The target is a DUF1499 domain-containing protein from Alphaproteobacteria. Its binding site comprises a helix, the loop and strand that follow it, and a patch near the C-terminus.

Target sequence: MTDFLDFQTLKRPPKPNTALIAPEGFTPLEAPDAAPPVLPFPPAETFARLISLIESRRDWKLVAADGATGRLRFIAVTKLLRFKDDIDVTILPVDGAPGHSTFAAYSRSRVGYSDLGTNRKRLDGLSAALSLP

Starting nanobody (VHH) sequence: EVQLLESGGGLVQPGGSLRLSCAASGFILSDHAVYWVRQAPGKGPEWVSTISKSLDSTYYADSVKGRFTISRDNSKNTLYLQMNSLRAEDTAVYYCAKPPDTDGIDFVVYRGQGTLVTVSS

The predicted pose of the binder on its target:
Amino acid sequence: MTDFLDFQTLKRPPKPNTALIAPEGFTPLEAPDAAPPVLPFPPAETFARLISLIESRRDWKLVAADGATGRLRFIAVTKLLRFKDDIDVTILPVDGAPGHSTFAAYSRSRVGYSDLGTNRKRLDGLSAALSLP
Amino acid sequence: EVQLLESGGGLVQPGGSLRLSCAASGFILSDHAVYWVRQAPGKGPEWVSTISKSLDSTYYADSVKGRFTISRDNSKNTLYLQMNSLRAEDTAVYYCAKPPDTDGIDFVVYRGQGTLVTVSS
């Protein structure tokens, strides 16, 4: 049984090798780097779109997914040195808007001090891709 | 060339069943998450179901959950949608689809010409 990231208790290391996108109040112990967009699909559809996105890339590997809770984890492997970053995403409903969704995502490096912006760039790209019709 | 060919549609009474097929060529079906989308007359496309490649798990829109089953036969490079307990609101053209082969984050999809399912008394 894979333990998914608990965003409510998340604490980030004091290293510049993580990125966090989350709605206000969803990560009470950490300030997110950016707010997520509101996506034009219901949570179940956004979740399936994210699965398709992850599995369309050779450098990303889906590790665990639970559609009932909207949670998943994948690994991204860097091209040159084959470093691994872990990404946890929770797809969330938007209150009062059942045809919409949003998310929280945490991307972090397993090794090294600095990721040179890699984790943030990844989350920004993910956010943009999920916003496309 | 990537090609997807849907078949198995037809006219069926409410409560009936149909099994749709999607023959894939130009790519290996089991290397991708693949899915079904439908479009009812005068409406926009509606996601129906997805099957993942790596976890072999299935996902369904709320409107079809419990009635439809997505599956694939990798030896035939074919995706299926078993549709049971059909209702008038299931009337649509059904398409199978796959995401693009890219290292980028794009949602350009390949799909076939579709197969019509009509649920009517």

All structures and binding outcomes here come from computed models, not measurements. Residues are numbered sequentially along each chain, without an antibody numbering scheme.

## Variant 1: positions 52 and 53

The binder's CDR2 takes phenylalanine in place of Ser52 and asparagine in place of Lys53. The serine grazes target Ile51 and Glu55, while the lysine rests against Glu55 and hydrogen-bonds to it.

Relative to the starting design, predicted binding deteriorates sharply, and no reliable complex emerges. The phenyl ring may be too bulky here, although neither substitution is tested alone.

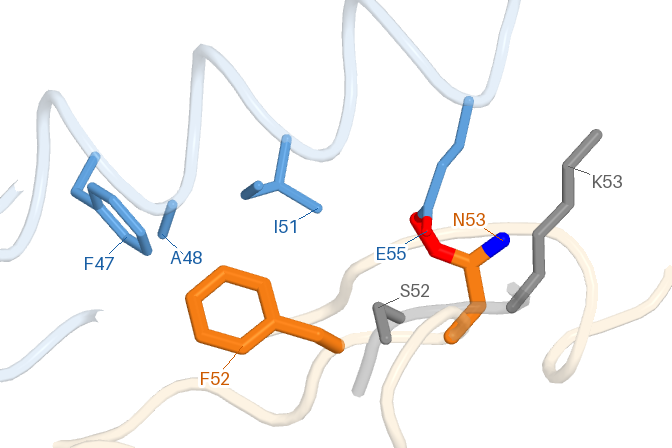
Binder Phe52 and Asn53 near target Ile51 and Glu55, with old side chains gray, new ones orange and target residues blue. Throughout, dashed lines are the polar contacts of just the one model drawn; only those that persist from model to model count as bonds in the text.

## Variant 2: positions 33, 53 and 59

The binder carries arginine in place of Ala33, tyrosine in place of Lys53 and alanine in place of Tyr59. The original alanine contacts target Ser52 and Glu55, the lysine Glu55, and the tyrosine Phe47 and Gly67.

The combination is predicted to lose heavily to the starting design. Its placement is uncertain, but crowding against the helix and loss of an aromatic contact are plausible causes.

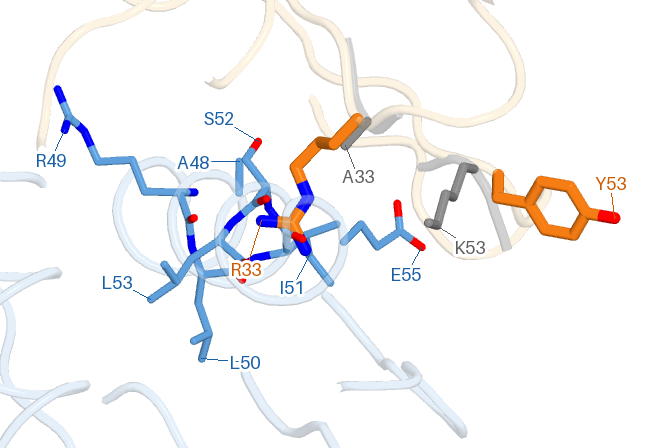
Binder Arg33 and Tyr53, overlaid on the earlier design's pose, near target Ser52 and Glu55.

## Variant 3: positions 32, 53 and 58

This binder has tyrosine in place of His32, glycine in place of Lys53 and serine in place of Thr58. Of the old residues, only the lysine holds a steady contact, with target Glu55.

Against the starting design, the predicted advantage goes to the variant, and all three substitutions are carried forward. Binder Gly53 keeps the backbone hydrogen bond to target Glu55, which the new tyrosine brushes. Binder Ala33 gains packing against target Ile51 and backbone hydrogen bonds to target Ser52 and Glu55. Removing the lysine side chain may let CDR1 settle closer, though its contribution is not isolated.

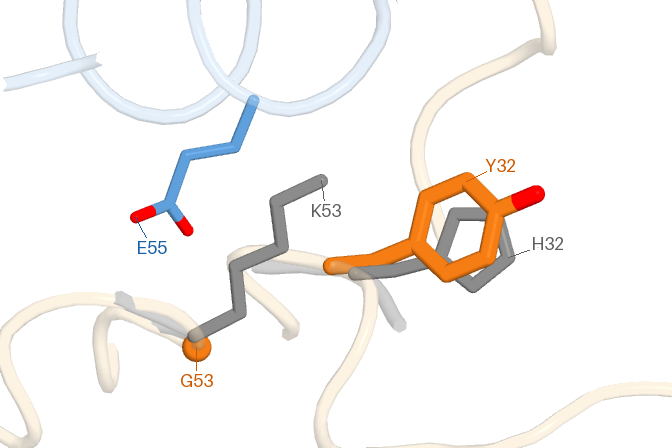
Binder Gly53 and Tyr32 beside target Glu55.

## Variant 4: positions 50 and 52

The binder receives methionine in place of Thr50, which lies against target Ala48, and phenylalanine in place of Ser52, which now hydrogen-bonds to target Glu55.

It is expected to bind far less readily than the best design so far and has no dependable pose. Phenylalanine cannot supply the serine's hydrogen bond, and both larger side chains may crowd the helix.

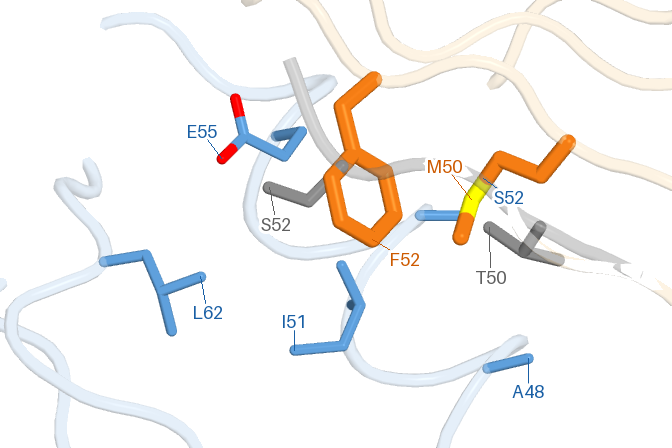
Binder Met50 and Phe52 near target Ala48, Ile51 and Glu55.

## Variant 5: positions 35 and 100

The binder substitutions are arginine in place of Tyr35 and alanine in place of Pro100. The old residues only skim target Ser52 and Ser56, respectively.

Computed binding comes out about equal to the best design so far, so neither is kept. Binder Arg35 hydrogen-bonds to target Ser52, and binder Thr102 and Ile105 gain contacts with target Ser56 and Gly125. Binder Ala33 loses its bond to target Ser52, perhaps offsetting these gains.

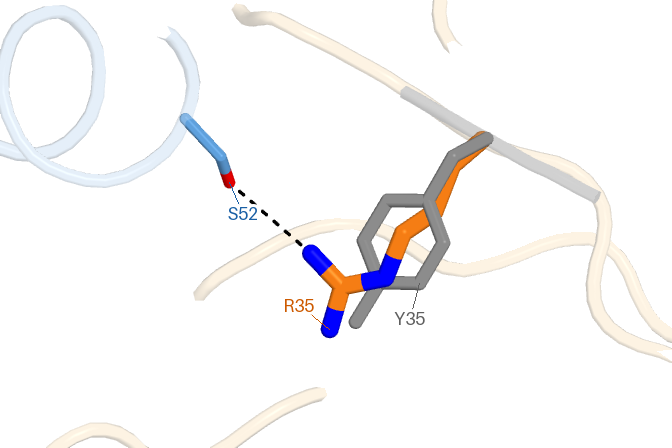
Binder Arg35 beside target Ser52.

## Variant 6: positions 50, 55 and 100

The binder takes isoleucine in place of Thr50, methionine in place of Leu55 and leucine in place of Pro100. Beforehand, the threonine meets target Ala48, the leucine covers target Leu62, Ala64 and Ala65, and the proline grazes target Ser56.

The prediction flags a loss of affinity against the best design so far. The methionine keeps the strand contacts, the isoleucine adds target Ile51 and Ser52, and CDR3 gains contacts too. However, binder Ala33 loses its hold on target Ser52, suggesting that added bulk nearby displaces it.

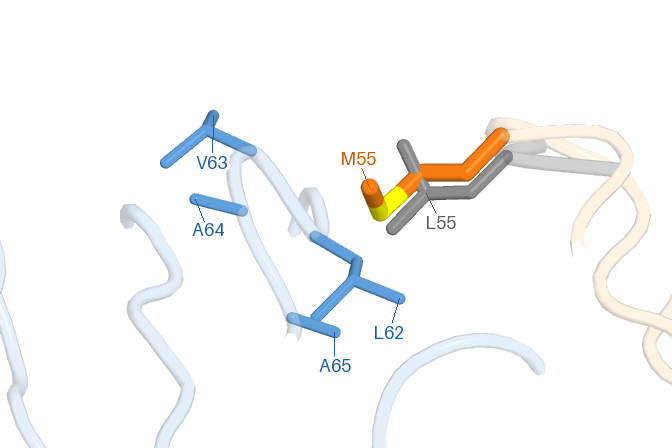
Binder Met55 with target Leu62, Val63, Ala64 and Ala65.

## Variant 7: positions 53 and 99

The binder has lysine in place of Gly53, whose backbone bonds to target Glu55, and leucine in place of Pro99, which rests on target Ser52 and Ser56.

Relative to the best design so far, predicted binding is essentially unchanged, and neither substitution is retained. Leucine keeps the proline's contacts, and lysine adds packing against target Glu55. That may compensate for the hydrogen bonds lost by binder Ala33 and Ser52.

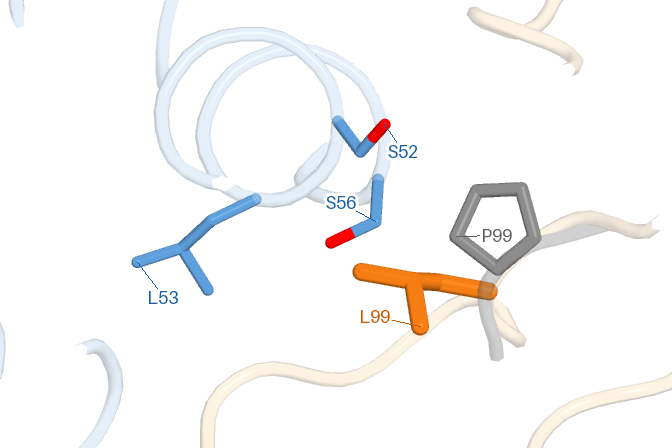
Binder Leu99 near target Ser52, Leu53 and Ser56.

## Variant 8: positions 31, 99 and 103

This binder carries glycine in place of Asp31, serine in place of Pro99 and glutamate in place of Asp103. The aspartates lightly touch target Glu55 and Arg58, respectively, and the proline sits against target Ser52 and Ser56.

The set is a predicted loser against the best design so far. The glutamate reaches target Arg58 but lies near the like-charged Asp59, while the serine makes only glancing contact. Binder Ala33 also loses its bond to target Ser52. Reduced packing and charge repulsion could both contribute.

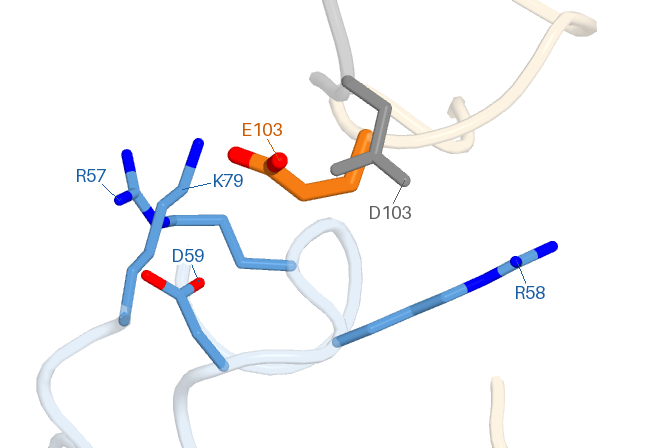
Binder Glu103 near target Arg57, Arg58 and Asp59.

## Variant 9: positions 99 and 108

The binder's CDR3 receives tyrosine in place of Pro99 and phenylalanine in place of Val108. The proline contacts target Ser52 and Ser56, whereas the valine has no stable partner on the target.

In modelled binding, the variant has the advantage over the best design so far, and both substitutions are kept. The tyrosine preserves the proline's contacts and adds target Leu53, although binder Ala33 loses its bond to target Ser52. Since the phenylalanine makes no steady contact, broader coverage of the helix by tyrosine is a likely but unproven explanation.

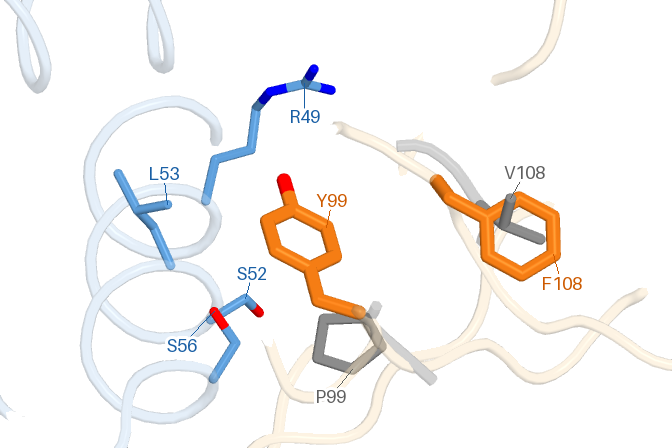
Binder Tyr99 and Phe108 with target Ser52, Leu53 and Ser56.

## Variant 10: positions 59 and 103

The binder takes asparagine in place of Tyr59, which covers target Phe47, Ile51 and Gly67, and valine in place of Asp103, which now forms a salt bridge with target Arg58.

It is predicted to bind much less readily than the best design so far and cannot be placed reliably. Losing the aromatic ring from a hydrophobic patch may be costly, as may losing the charge pair.

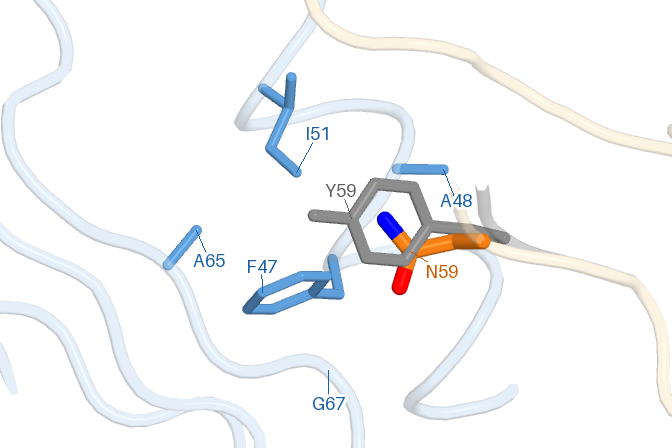
Binder Asn59 near target Phe47, Ile51 and Gly67.

## Variant 11: positions 52 and 102

The binder has lysine in place of Ser52 and arginine in place of Thr102. The serine hydrogen-bonds to target Glu55, and the threonine pairs backbone to backbone with target Ser56.

Computed binding comes out far weaker than for the best design so far, with no convincing complex. Although lysine complements the glutamate's charge, it is probably too long for the serine's space. The arginine's effect is unresolved.

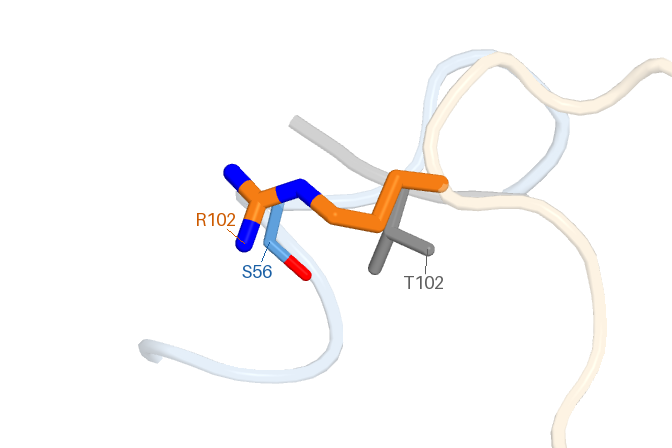
Binder Arg102 near target Ser56.

## Variant 12: positions 99, 103 and 107

The binder carries proline in place of Tyr99, glutamate in place of Asp103 and glycine in place of Phe107. The tyrosine spans target Ser52, Leu53 and Ser56, the aspartate pairs with target Arg58, and the phenylalanine meets target Leu132.

The prediction points to lower affinity than the best design so far. These positions lose their contacts with target Leu53, Arg58 and Leu132, which probably outweighs the bond that binder Ala33 regains to target Ser52.

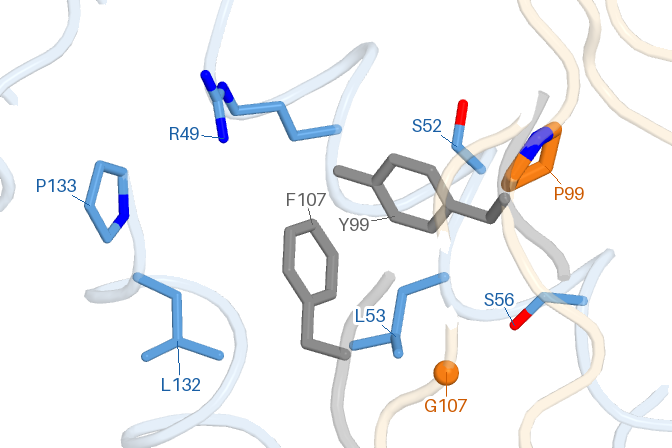
Binder Pro99 and Gly107 with target Ser52, Leu53, Ser56 and Leu132.

## Variant 13: positions 104 and 105

The binder receives alanine in place of Gly104, which skims target Arg57, and proline in place of Ile105, which has no consistent contact in this design.

Relative to the best design so far, predicted binding improves, and both substitutions are carried forward. The contacts do not explain this: the alanine has no steady partner, the proline only brushes target Leu132, and binder Tyr99 and Asp103 lose their respective packing with target Ser56 and salt bridge with Arg58. Both substitutions restrict backbone motion, so a stiffer CDR3 is one possibility.

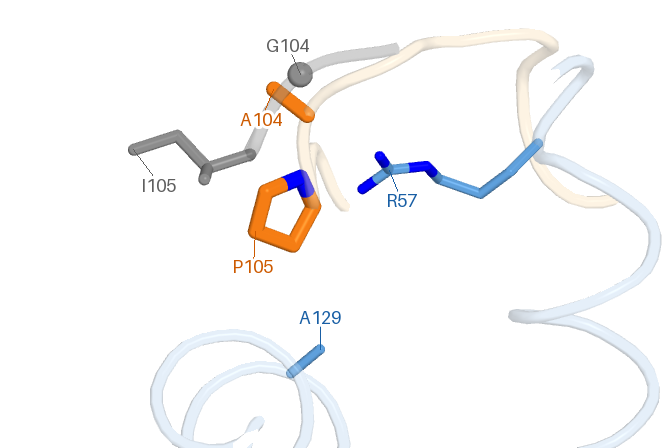
Binder Ala104 and Pro105 with target Arg57 and Ala129.

## Variant 14: positions 33 and 101

The binder takes valine in place of Ala33 and lysine in place of Asp101. The alanine nestles against target Ile51, Ser52 and Glu55, with a backbone bond to the last. The aspartate now forms a salt bridge with target Arg58.

The pair is predicted to lose to the best design so far. Valine gives up target Ile51 and the backbone bond, while lysine trades the salt bridge for contacts with target Glu55 and Ser56. Binder Thr50 also leaves target Ala48. Both the extra bulk and the charge reversal may be responsible.

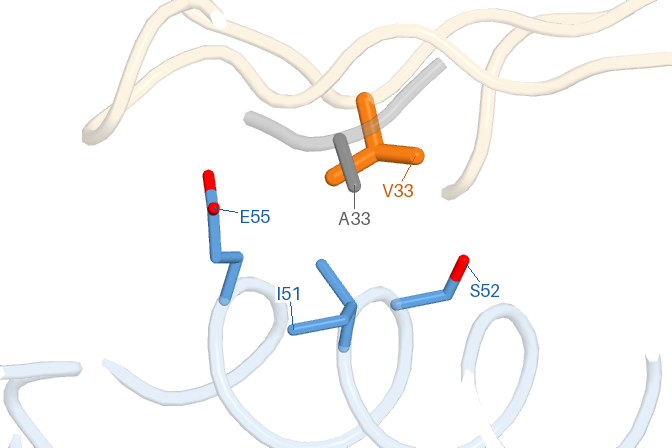
Binder Val33 beside target Ile51, Ser52 and Glu55.

## Variant 15: positions 50 and 54

The binder has histidine in place of Thr50, which contacts target Ala48, and isoleucine in place of Ser54, which bonds to target Glu55 through both backbone and side chain.

The predicted advantage lies heavily with the best design so far, and the variant has no trustworthy pose. Isoleucine lacks the hydroxyl that engages the glutamate, and histidine may crowd the helix.

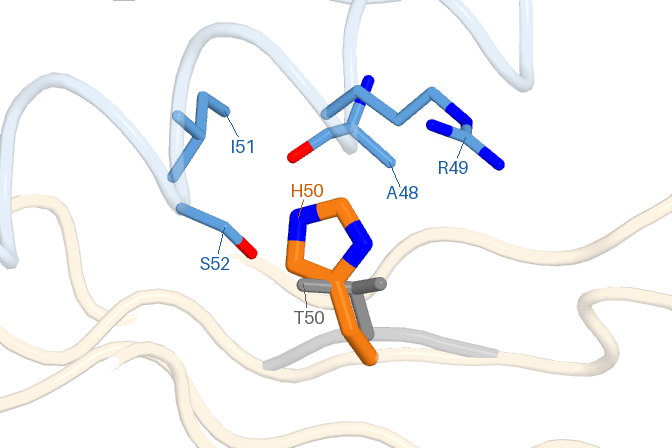
Binder His50, overlaid on the earlier design's pose, near target Ala48, Ile51 and Ser52.

## Variant 16: positions 35 and 52

The binder carries tryptophan in place of Tyr35, which grazes target Ser52, and isoleucine in place of its own Ser52, a hydrogen-bond partner of target Glu55.

It is expected to bind far less readily than the best design so far, and its placement is unresolved. A larger residue at binder position 52 again accompanies a large loss, though the tryptophan may contribute.

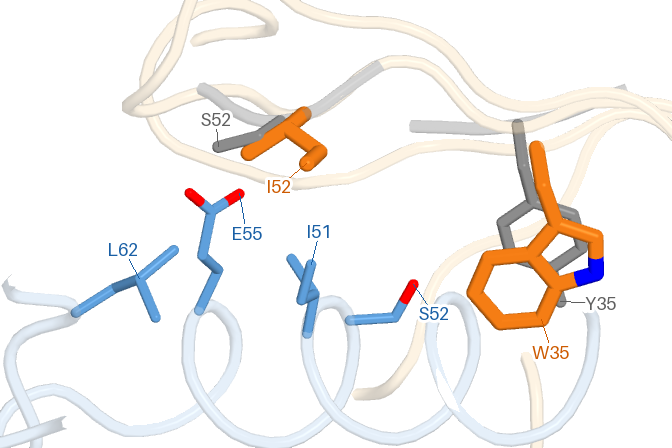
Binder Ile52 and Trp35 near target Ile51, Ser52 and Glu55.

## Variant 17: positions 52 and 54

The binder receives lysine in place of Ser52 and tyrosine in place of Ser54. Both serines hydrogen-bond to target Glu55.

The prediction signals a large affinity loss against the best design so far, with no reliable complex. The longer side chains probably cannot reproduce the serines' compact arrangement around the glutamate.

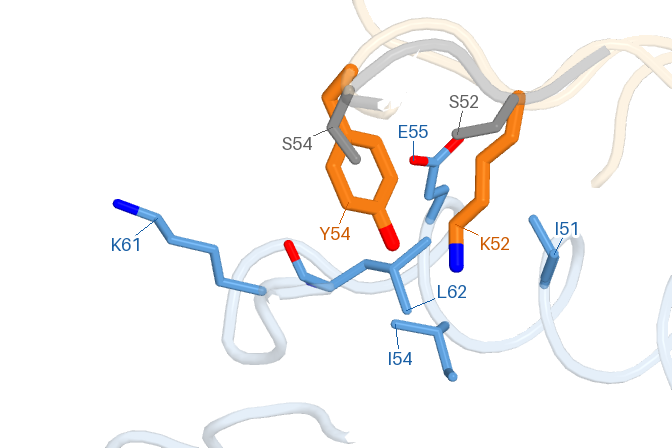
Binder Lys52 and Tyr54, overlaid on the earlier design's pose, near target Ile51, Glu55 and Leu62.

## The resulting design and its interface

Variant 13 is the best overall, with a confidently modelled interface and far better predicted binding than the start. It combines binder Tyr32, Gly53, Ser58, Tyr99, Ala104, Pro105 and Phe108.

Final sequence: EVQLLESGGGLVQPGGSLRLSCAASGFILSDYAVYWVRQAPGKGPEWVSTISGSLDSSYYADSVKGRFTISRDNSKNTLYLQMNSLRAEDTAVYYCAKYPDTDAPDFFVYRGQGTLVTVSS

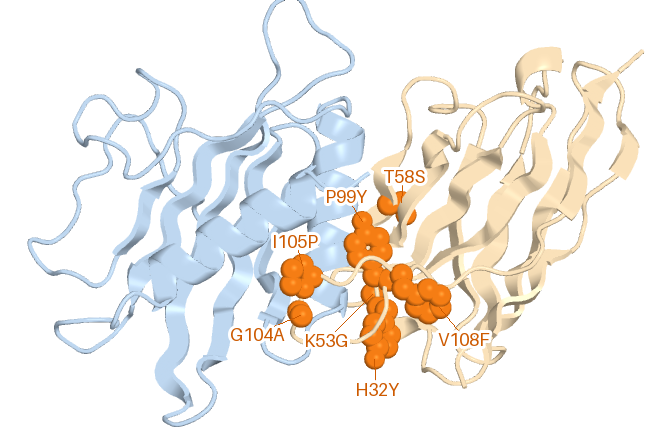
The whole final complex, with the target pale blue, the binder pale orange and side chains that differ from the start as orange spheres.

The predictions favor small binder residues around target Glu55: Ser52 and Ser54 offer hydroxyls, while Ala33 and Gly53 bond through their backbones. Position 53 appears more permissive, since lysine is tolerated there alongside leucine at 99.

Around this polar center, they favor hydrophobic and aromatic side chains. Binder Trp47, never varied, covers target Ala44, Glu45 and Ala48, and binder Leu55 lies along the strand. Binder Tyr59 meets target Phe47 and Ile51, while binder Tyr99 and Phe107 converge on target Leu53. At the target's loop, binder Asp101 supplies a negative charge for Arg58, and the backbone of binder Thr102 pairs with Ser56.

Because substitutions come in groups, individual effects remain inferences. The predictions argue most consistently against enlarging binder Ser52, as every variant that does so fares far worse. They also disfavor added bulk at binder positions 33, 50 and 54, removal of the aromatic rings at 59, 99 and 107, and charge reversal at 101.